A tryptophan on one of the target's helices, with an isoleucine beside it and a glutamate and an arginine on either side, gives this site its mix of greasy and charged surface. The target is a ferric uptake regulator family protein from Dyadobacter, possibly a single domain of it, and the binder is a nanobody.

Target sequence: MSIEEQILLYFDENNLRRSSKKILVAKYLTAYQTEVAAETLWIMIRQKRMNISIASVYQALKWLVDLGYATKILKGRKTLYQIKETTPLSN

Starting nanobody: QVQLVESGGGLVQAGGSLRLSCAASGFTSDRIVTWWYRQAPGKEREWVAAILTSDGSTWYADSVKGRFTISRDNAKNTVYLQMNSLKPEDTAVYYCNVAEFFDDHSAREYWGQGTQVTVSA

The two are predicted to dock like this:
Amino acid sequence: MSIEEQILLYFDENNLRRSSKKILVAKYLTAYQTEVAAETLWIMIRQKRMNISIASVYQALKWLVDLGYATKILKGRKTLYQIKETTPLSN
Amino acid sequence: QVQLVESGGGLVQAGGSLRLSCAASGFTSDRIVTWWYRQAPGKEREWVAAILTSDGSTWYADSVKGRFTISRDNAKNTVYLQMNSLKPEDTAVYYCNVAEFFDDHSAREYWGQGTQVTVSA
Repeated sequence: MSIEEQILLYFDENNLRRSSKKILVAKYLTAYQTEVAAETLWIMIRQKRMNISIASVYQALKWLVDLGYATKILKGRKTLYQIKETTPLSN
Repeated sequence: QVQLVESGGGLVQAGGSLRLSCAASGFTSDRIVTWWYRQAPGKEREWVAAILTSDGSTWYADSVKGRFTISRDNAKNTVYLQMNSLKPEDTAVYYCNVAEFFDDHSAREYWGQGTQVTVSA
């Protein structure tokens, strides 16, 4: 089950309204396949004129890390993020 | 206070070149993204190029790759857009957009006033 599918299932199982911004950030983070800074991810998203603020990107990244879908990586002063490969929802 | 000054627009024949400048001052952060956007009459504003100060990375829209070059002079806090092989479809008002990133996960955005570029056939 892909991370996107796991996220959609999470919203459905918890009776939550789907967040297009959180889903979008997860898609771009997954496509990057390596660690990436929030501002780089935001630049990539804005190239498609998807009207997303940097605050929404940070909120989505925090959410993904809190739920275990992504890892926060500290390298010196840089904070980077990376999607976890095939993460089970219940594990 | 942050100030943006755009310059370098004008009228040029197809095949010609122009260099746009975005001079910026008053930033308190060293993590800056500068975008060039353009808006042609009757069309939505579209991004053209971007540069990130932290690692020098650049991005270009497919329509301008190979013709436009974005660069930065750190000593002058100025970002340039070198536009070569200009086409009539490049005619637009060009805008400098700057995002300043802070360690508390906030950012501020600033827009220039725009500079007209007109490319005659």

Every structure and outcome here is a computed prediction, and no affinity has been measured. Residues are numbered sequentially along each chain, without an antibody numbering scheme.

The tryptophan is the target's W42, and its neighbours are I43, E39 and R46, with I54 and Y58 on another helix. All changes are made in the binder, and each mutant is built from the best design so far and compared with it.

## A99P and F101E

In CDR3, A99 rests against the target's W42, and F101 against E39, W42 and I54. Is A99P with F101E a predicted upgrade?

No, it's a large downgrade. The mutant cannot be placed reliably on the target. Glutamate may be repelled by E39, and proline may distort the loop, but their effects cannot be separated.

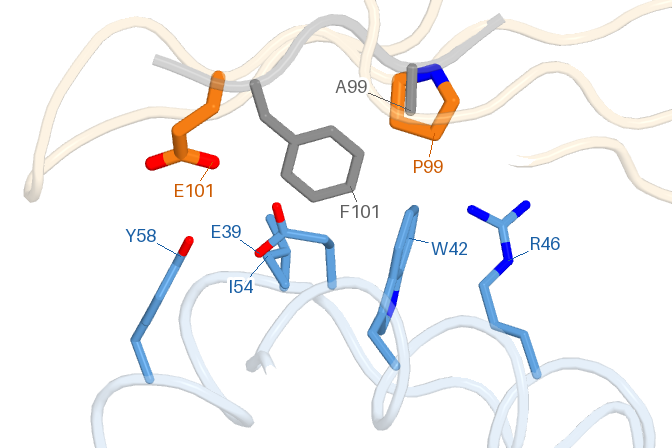
F101E and A99P, laid onto the earlier pose, with old side chains in gray, new ones in orange and the target's E39, W42, R46, I54 and Y58 in blue. Dashes in these pictures mark polar contacts in a single prediction; the text counts only contacts that most of the models share.

## V33W and A107L

V33 in CDR1 touches the target's I43, and A107 in CDR3 touches I54. What happens to predicted affinity with V33W and A107L?

It falls sharply, and no dependable binding arrangement emerges. Both changes add bulk where small residues already reach the target, so crowding at either position is plausible.

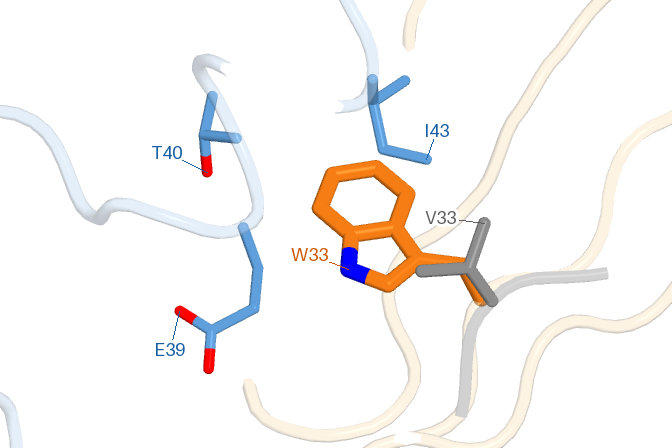
V33W beside the target's E39, T40 and I43.

## V33A

This change trims the valine that meets the target's I43. Is the V33A mutant predicted to bind more tightly?

No, predicted binding is essentially unchanged. Alanine still reaches I43, so a small nonpolar side chain seems sufficient. V33 stays.

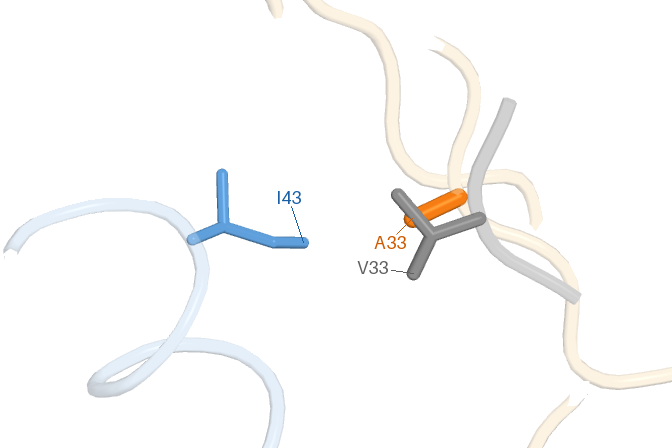
V33A next to the target's I43.

## L52D and N97S

L52 in CDR2 lies against the target's I43, while N97 in CDR3 hydrogen bonds to R46. Good or bad for predicted binding: L52D with N97S?

Bad, and the binder's position becomes uncertain. Aspartate brings a negative charge near greasy I43 and acidic E39, while serine may be too short to reach R46. Either could be responsible.

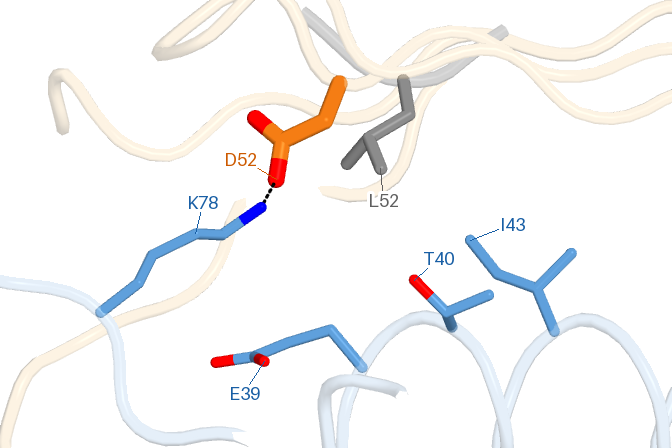
L52D with the target's E39, T40, I43 and K78.

## L52V

Here the leucine touching the target's I43 is shortened but stays hydrophobic. Is L52V an upgrade in the prediction?

No, it's a downgrade, again without a trustworthy placement. Greasiness alone appears insufficient at position 52, where the side chain probably also needs reach.

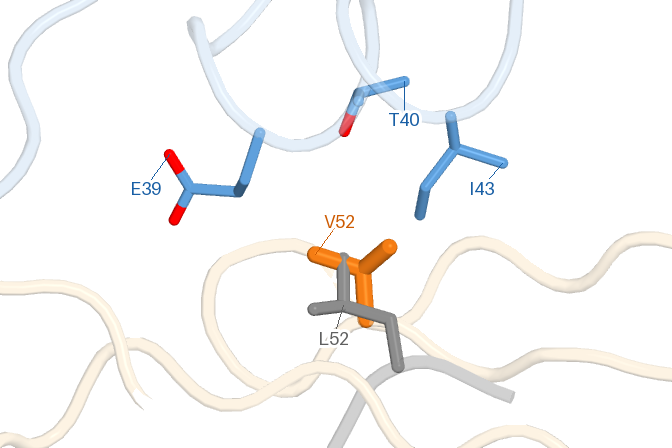
L52V near the target's E39, T40 and I43.

## R31Q and N97I

R31 in CDR1 forms a salt bridge with the target's E39, and N97 has its hydrogen bond to R46. How does predicted affinity respond to R31Q and N97I?

It falls, and the modelled complex is too uncertain to read. Glutamine lacks arginine's charge, and isoleucine's side chain cannot hydrogen bond, so either charged target residue may miss its partner.

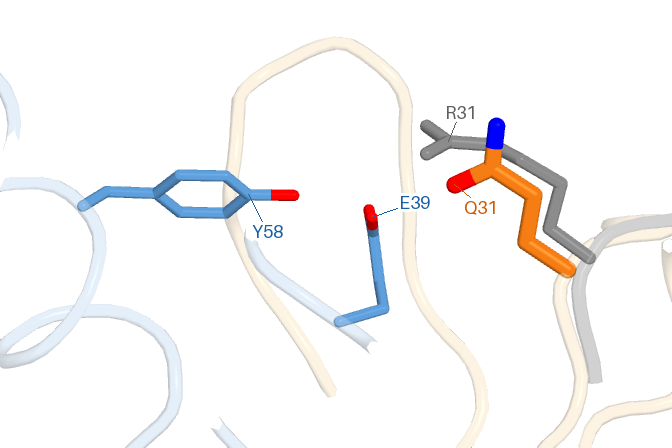
R31Q with the target's E39 and Y58.

## A107S

This change adds a hydroxyl to the CDR3 alanine that touches the target's I54. Is the A107S mutant expected to bind more tightly?

Yes, it is, and it becomes the best design so far. Serine only grazes W42 and I54. Elsewhere, the binder's framework engages: Y37 hydrogen bonds to the backbone of R46, and R45 and W111 meet the target's M50, although the binder's E109 leaves W42. The gain may come from a shift in how the whole nanobody sits.

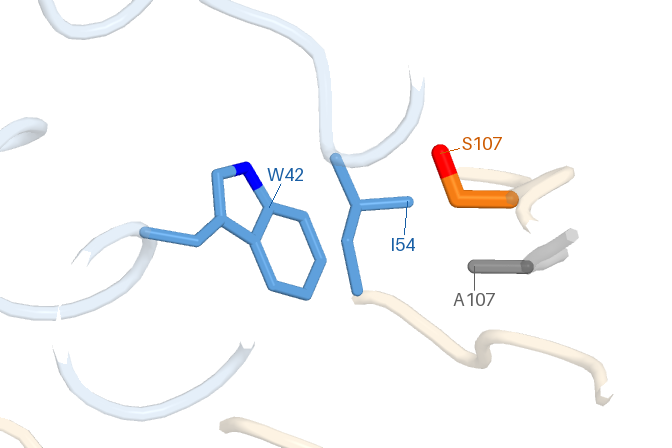
A107S beside the target's W42 and I54.

## W35S and L52F

W35 in CDR1 now lies against the target's W42, I43 and R46 and hydrogen bonds to the backbone of I43, a residue that L52 also touches. Are W35S and L52F good or bad for predicted binding?

Neither. Serine makes no lasting contact, while phenylalanine spans E39 and I43. The binder also loses Y37's backbone bond, N97's bond to R46 and W59's contact with M44. Despite its many contacts, W35 appears dispensable in this pairing. Neither change is kept.

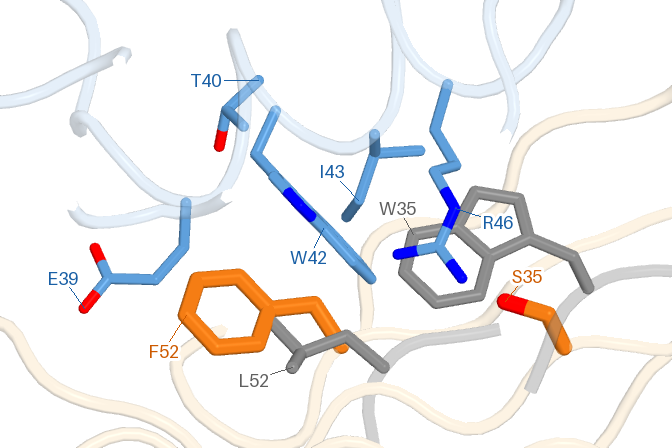
L52F and W35S with the target's E39, T40, W42, I43 and R46.

## H105P

H105 in CDR3 leans on the target's Y58. Does H105P count as a predicted upgrade?

No, it's a sideways move, and H105 stays. Proline just brushes A55 and Y58, but the binder's F101 now meets Y58, the backbone of F102 hydrogen bonds to it, and W35 reaches Q47. These gains may offset the loss of Y37's backbone bond and of the L52 and W59 contacts with the target's I43 and M44.

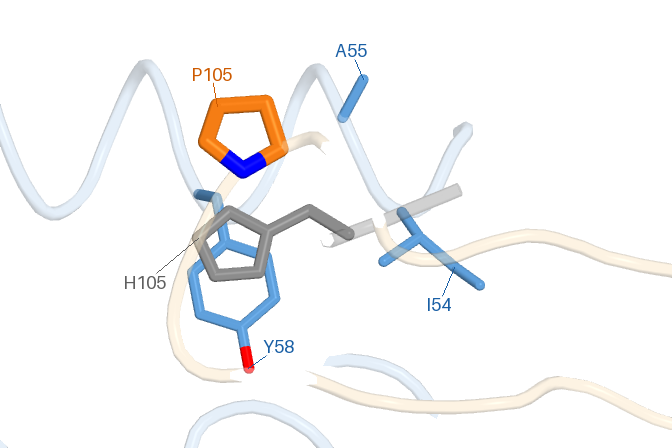
H105P near the target's I54, A55 and Y58.

## H105V

The same histidine, resting on the target's Y58, now becomes valine. What does H105V do to predicted affinity?

Predicted affinity falls steeply. Valine hardly reaches Y58, and the binder's L52 moves from I43 to E39. The losses elsewhere match those seen with proline, but without the new loop contacts to Y58. Branched valine may favor a less suitable loop shape.

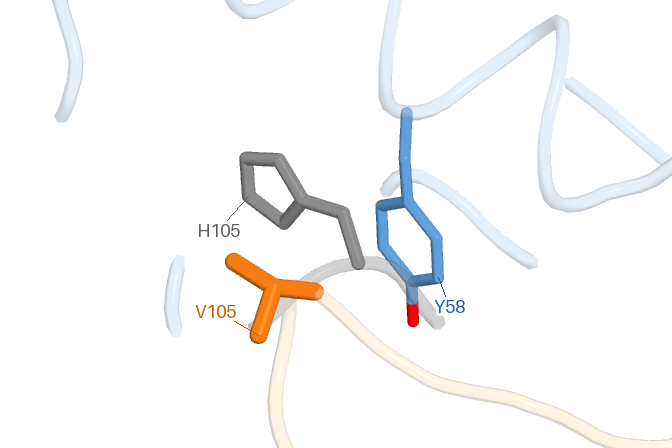
H105V and the target's Y58, with the old binder laid onto the new pose.

## W35S and H105P

This mutant replaces both W35, which touches the target's W42, I43 and R46, and H105, which touches Y58. Is W35S with H105P predicted to bind more tightly?

Yes, and both changes are carried forward. Serine has no persistent contact, but proline settles against A55 and Y58, F101 gains Y58, and S107 meets I54. The binder's L52 trades I43 for E39, while Y37's backbone bond and W59's contact with M44 go. Since H105P alone was neutral, removing the bulky tryptophan may let CDR3 seat better. W35S is never tested alone.

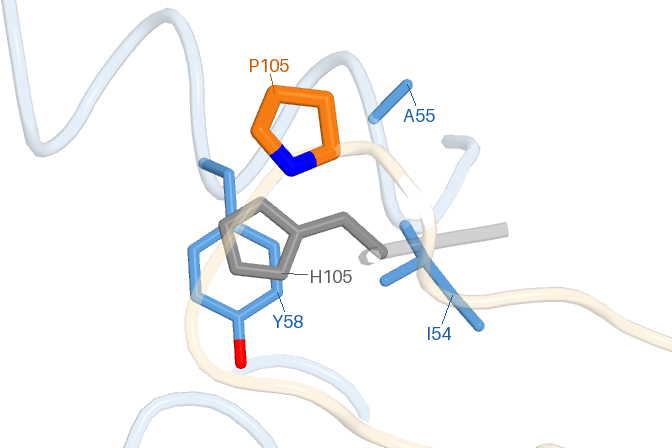
H105P with the target's I54, A55 and Y58.

## F102Y and D104S

F102 and D104 in CDR3 each make only glancing contact with the target's Y58. Good or bad for modelled binding: F102Y with D104S?

Neither, so both are dropped. Tyrosine finds no regular partner, and serine still just skims Y58. These side chains probably sit too far toward the edge to matter much.

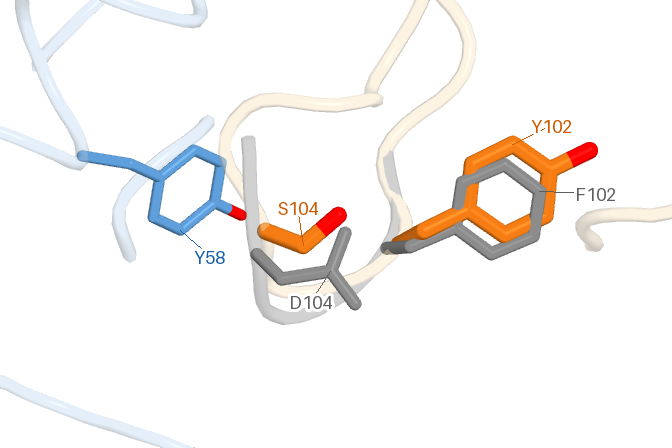
D104S and F102Y near the target's Y58.

## L52F

In the best design so far, L52 touches the target's E39. Is L52F by itself a predicted upgrade?

No, it's a sideways move, and leucine stays. The ring covers E39, T40 and I43, and the binder's V33, W47 and W59 gain contacts with E39, I43 and T40 respectively. However, V33 leaves W42 and E109 leaves I54, so the gains and losses may cancel.

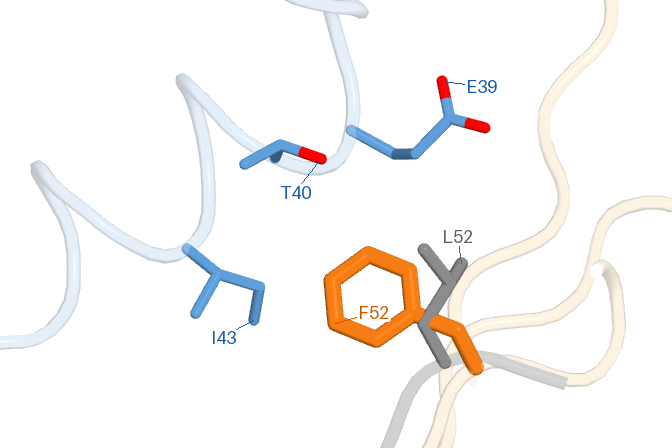
L52F against the target's E39, T40 and I43.

## N97D

N97 in CDR3 now has only a faint contact with the target's W42. How does predicted affinity change with N97D?

It holds steady, and N97 is retained. Aspartate forms a salt bridge with R46, but the cost of stripping water from a new charge may consume the benefit.

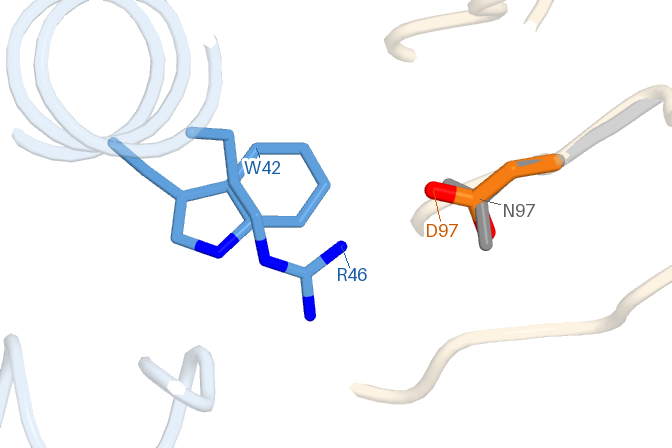
N97D with the target's W42 and R46.

## F101G and P105R

F101 lies against the target's E39, W42, I54 and Y58, and P105 against A55 and Y58. Is the mutant with F101G and P105R expected to bind more tightly?

No, predicted binding is weaker. Neither new residue holds on to the target. The binder's F102 moves onto E39 and I54, and V33 gains E39, while E109 loses I54. F102 seems an incomplete substitute for the lost ring, though removing proline may also loosen the loop.

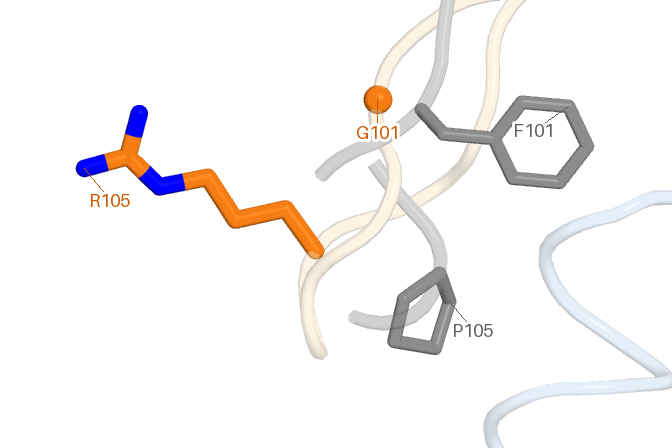
F101G and P105R, with the old binder laid onto the new pose and no target residue close enough to be drawn.

## L52F and F101L

L52 touches the target's E39, as does F101, which also meets W42, I54 and Y58. Good or bad for predicted binding: L52F with F101L?

Good, and both changes are kept. F52 covers E39, T40 and I43, while L101 keeps E39 and I54. The binder's D30 gains a salt bridge with R77, V33 meets E39, and Y37 rests against R46, though P105 loses A55 and E109 loses I54. L52F alone was neutral, so F101L makes the difference, at least alongside F52. The smaller leucine may let the neighbouring loops fit better.

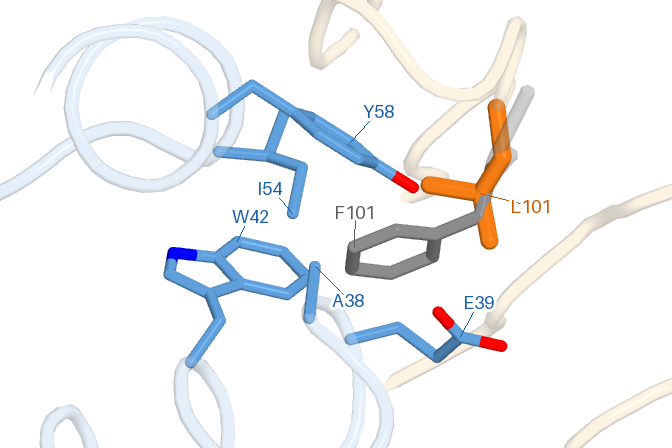
F101L with the target's A38, E39, W42, I54 and Y58.

## E109D

E109 in CDR3 lies against the target's W42 and forms a salt bridge with R46. Is the shorter acid of E109D a predicted upgrade?

No, it's a downgrade. Aspartate keeps both interactions, and even touches I54 and hydrogen bonds to its backbone. The contacts do not explain the decline, though a shorter side chain might strain to make them.

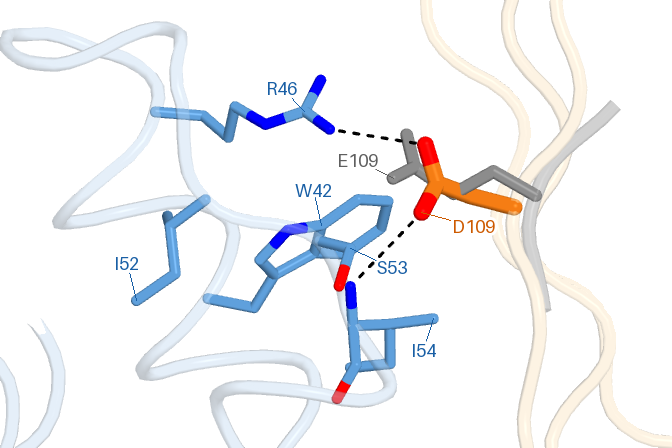
E109D among the target's W42, R46, I52, S53 and I54.

## S107V and R108K

In CDR3, S107 sits against the target's I54 and Y58, while R108 scarcely reaches I54. What happens to predicted affinity with S107V and R108K?

It falls sharply, leaving no credible placement. Lysine preserves the charge at a marginal contact, so crowding by valine is the likelier cause. That would fit the earlier A107L mutant, but neither larger residue is tested alone.

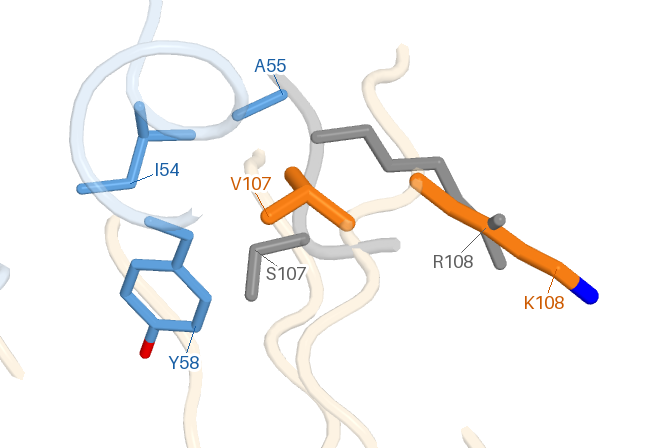
S107V and R108K near the target's I54, A55 and Y58.

## What this target wants

The best design overall carries W35S, L52F, F101L, H105P and A107S. It is predicted to bind far better than the starting nanobody, and its interface is modelled with confidence.

Final nanobody: QVQLVESGGGLVQAGGSLRLSCAASGFTSDRIVTSWYRQAPGKEREWVAAIFTSDGSTWYADSVKGRFTISRDNAKNTVYLQMNSLKPEDTAVYYCNVAELFDDPSSREYWGQGTQVTVSA

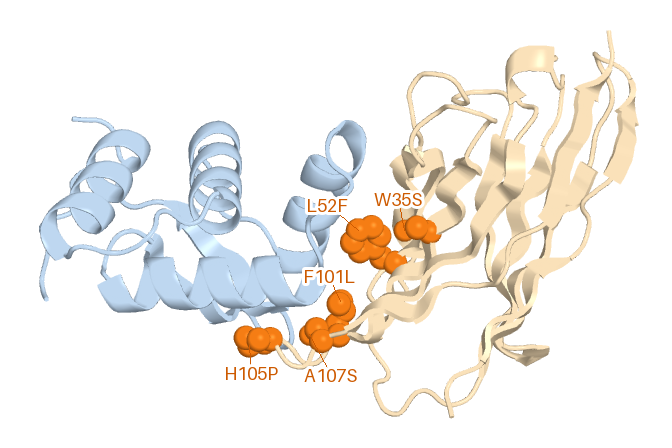
The final complex, with the target in pale blue, the binder in pale orange and side chains that differ from the start as orange spheres.

The predictions favor hydrophobic cover for the target's I43, supplied by the binder's V33, W47, A50, F52 and W59. Position 52 suits leucine or phenylalanine, and alanine serves as well as valine at 33. Framework residues Y37, R45 and W111 extend the interface over the target's M50.

Along CDR3, the favored design has a small A99 against the target's W42, leucine at 101 against E39 and I54, and serine at 107 against I54 and Y58. Proline at 105 meets Y58 and Q59, and helps when paired with serine at 35.

The target's charges have complementary partners: the binder's R31 for E39, D30 for R77 and E109 for R46. The binder's Y37 and D103 add hydrogen bonds to R46 and Y58.

The predictions argue against valine at 52 or 105 and aspartate at 109. Less certainly, because these changes came in pairs, they discourage bulk at 33 or 107, an acid at 52 or 101, glycine at 101 and losing the charge at 31. Extra contacts alone do not ensure better predicted binding, and a change that is neutral by itself can be worth trying again with a partner.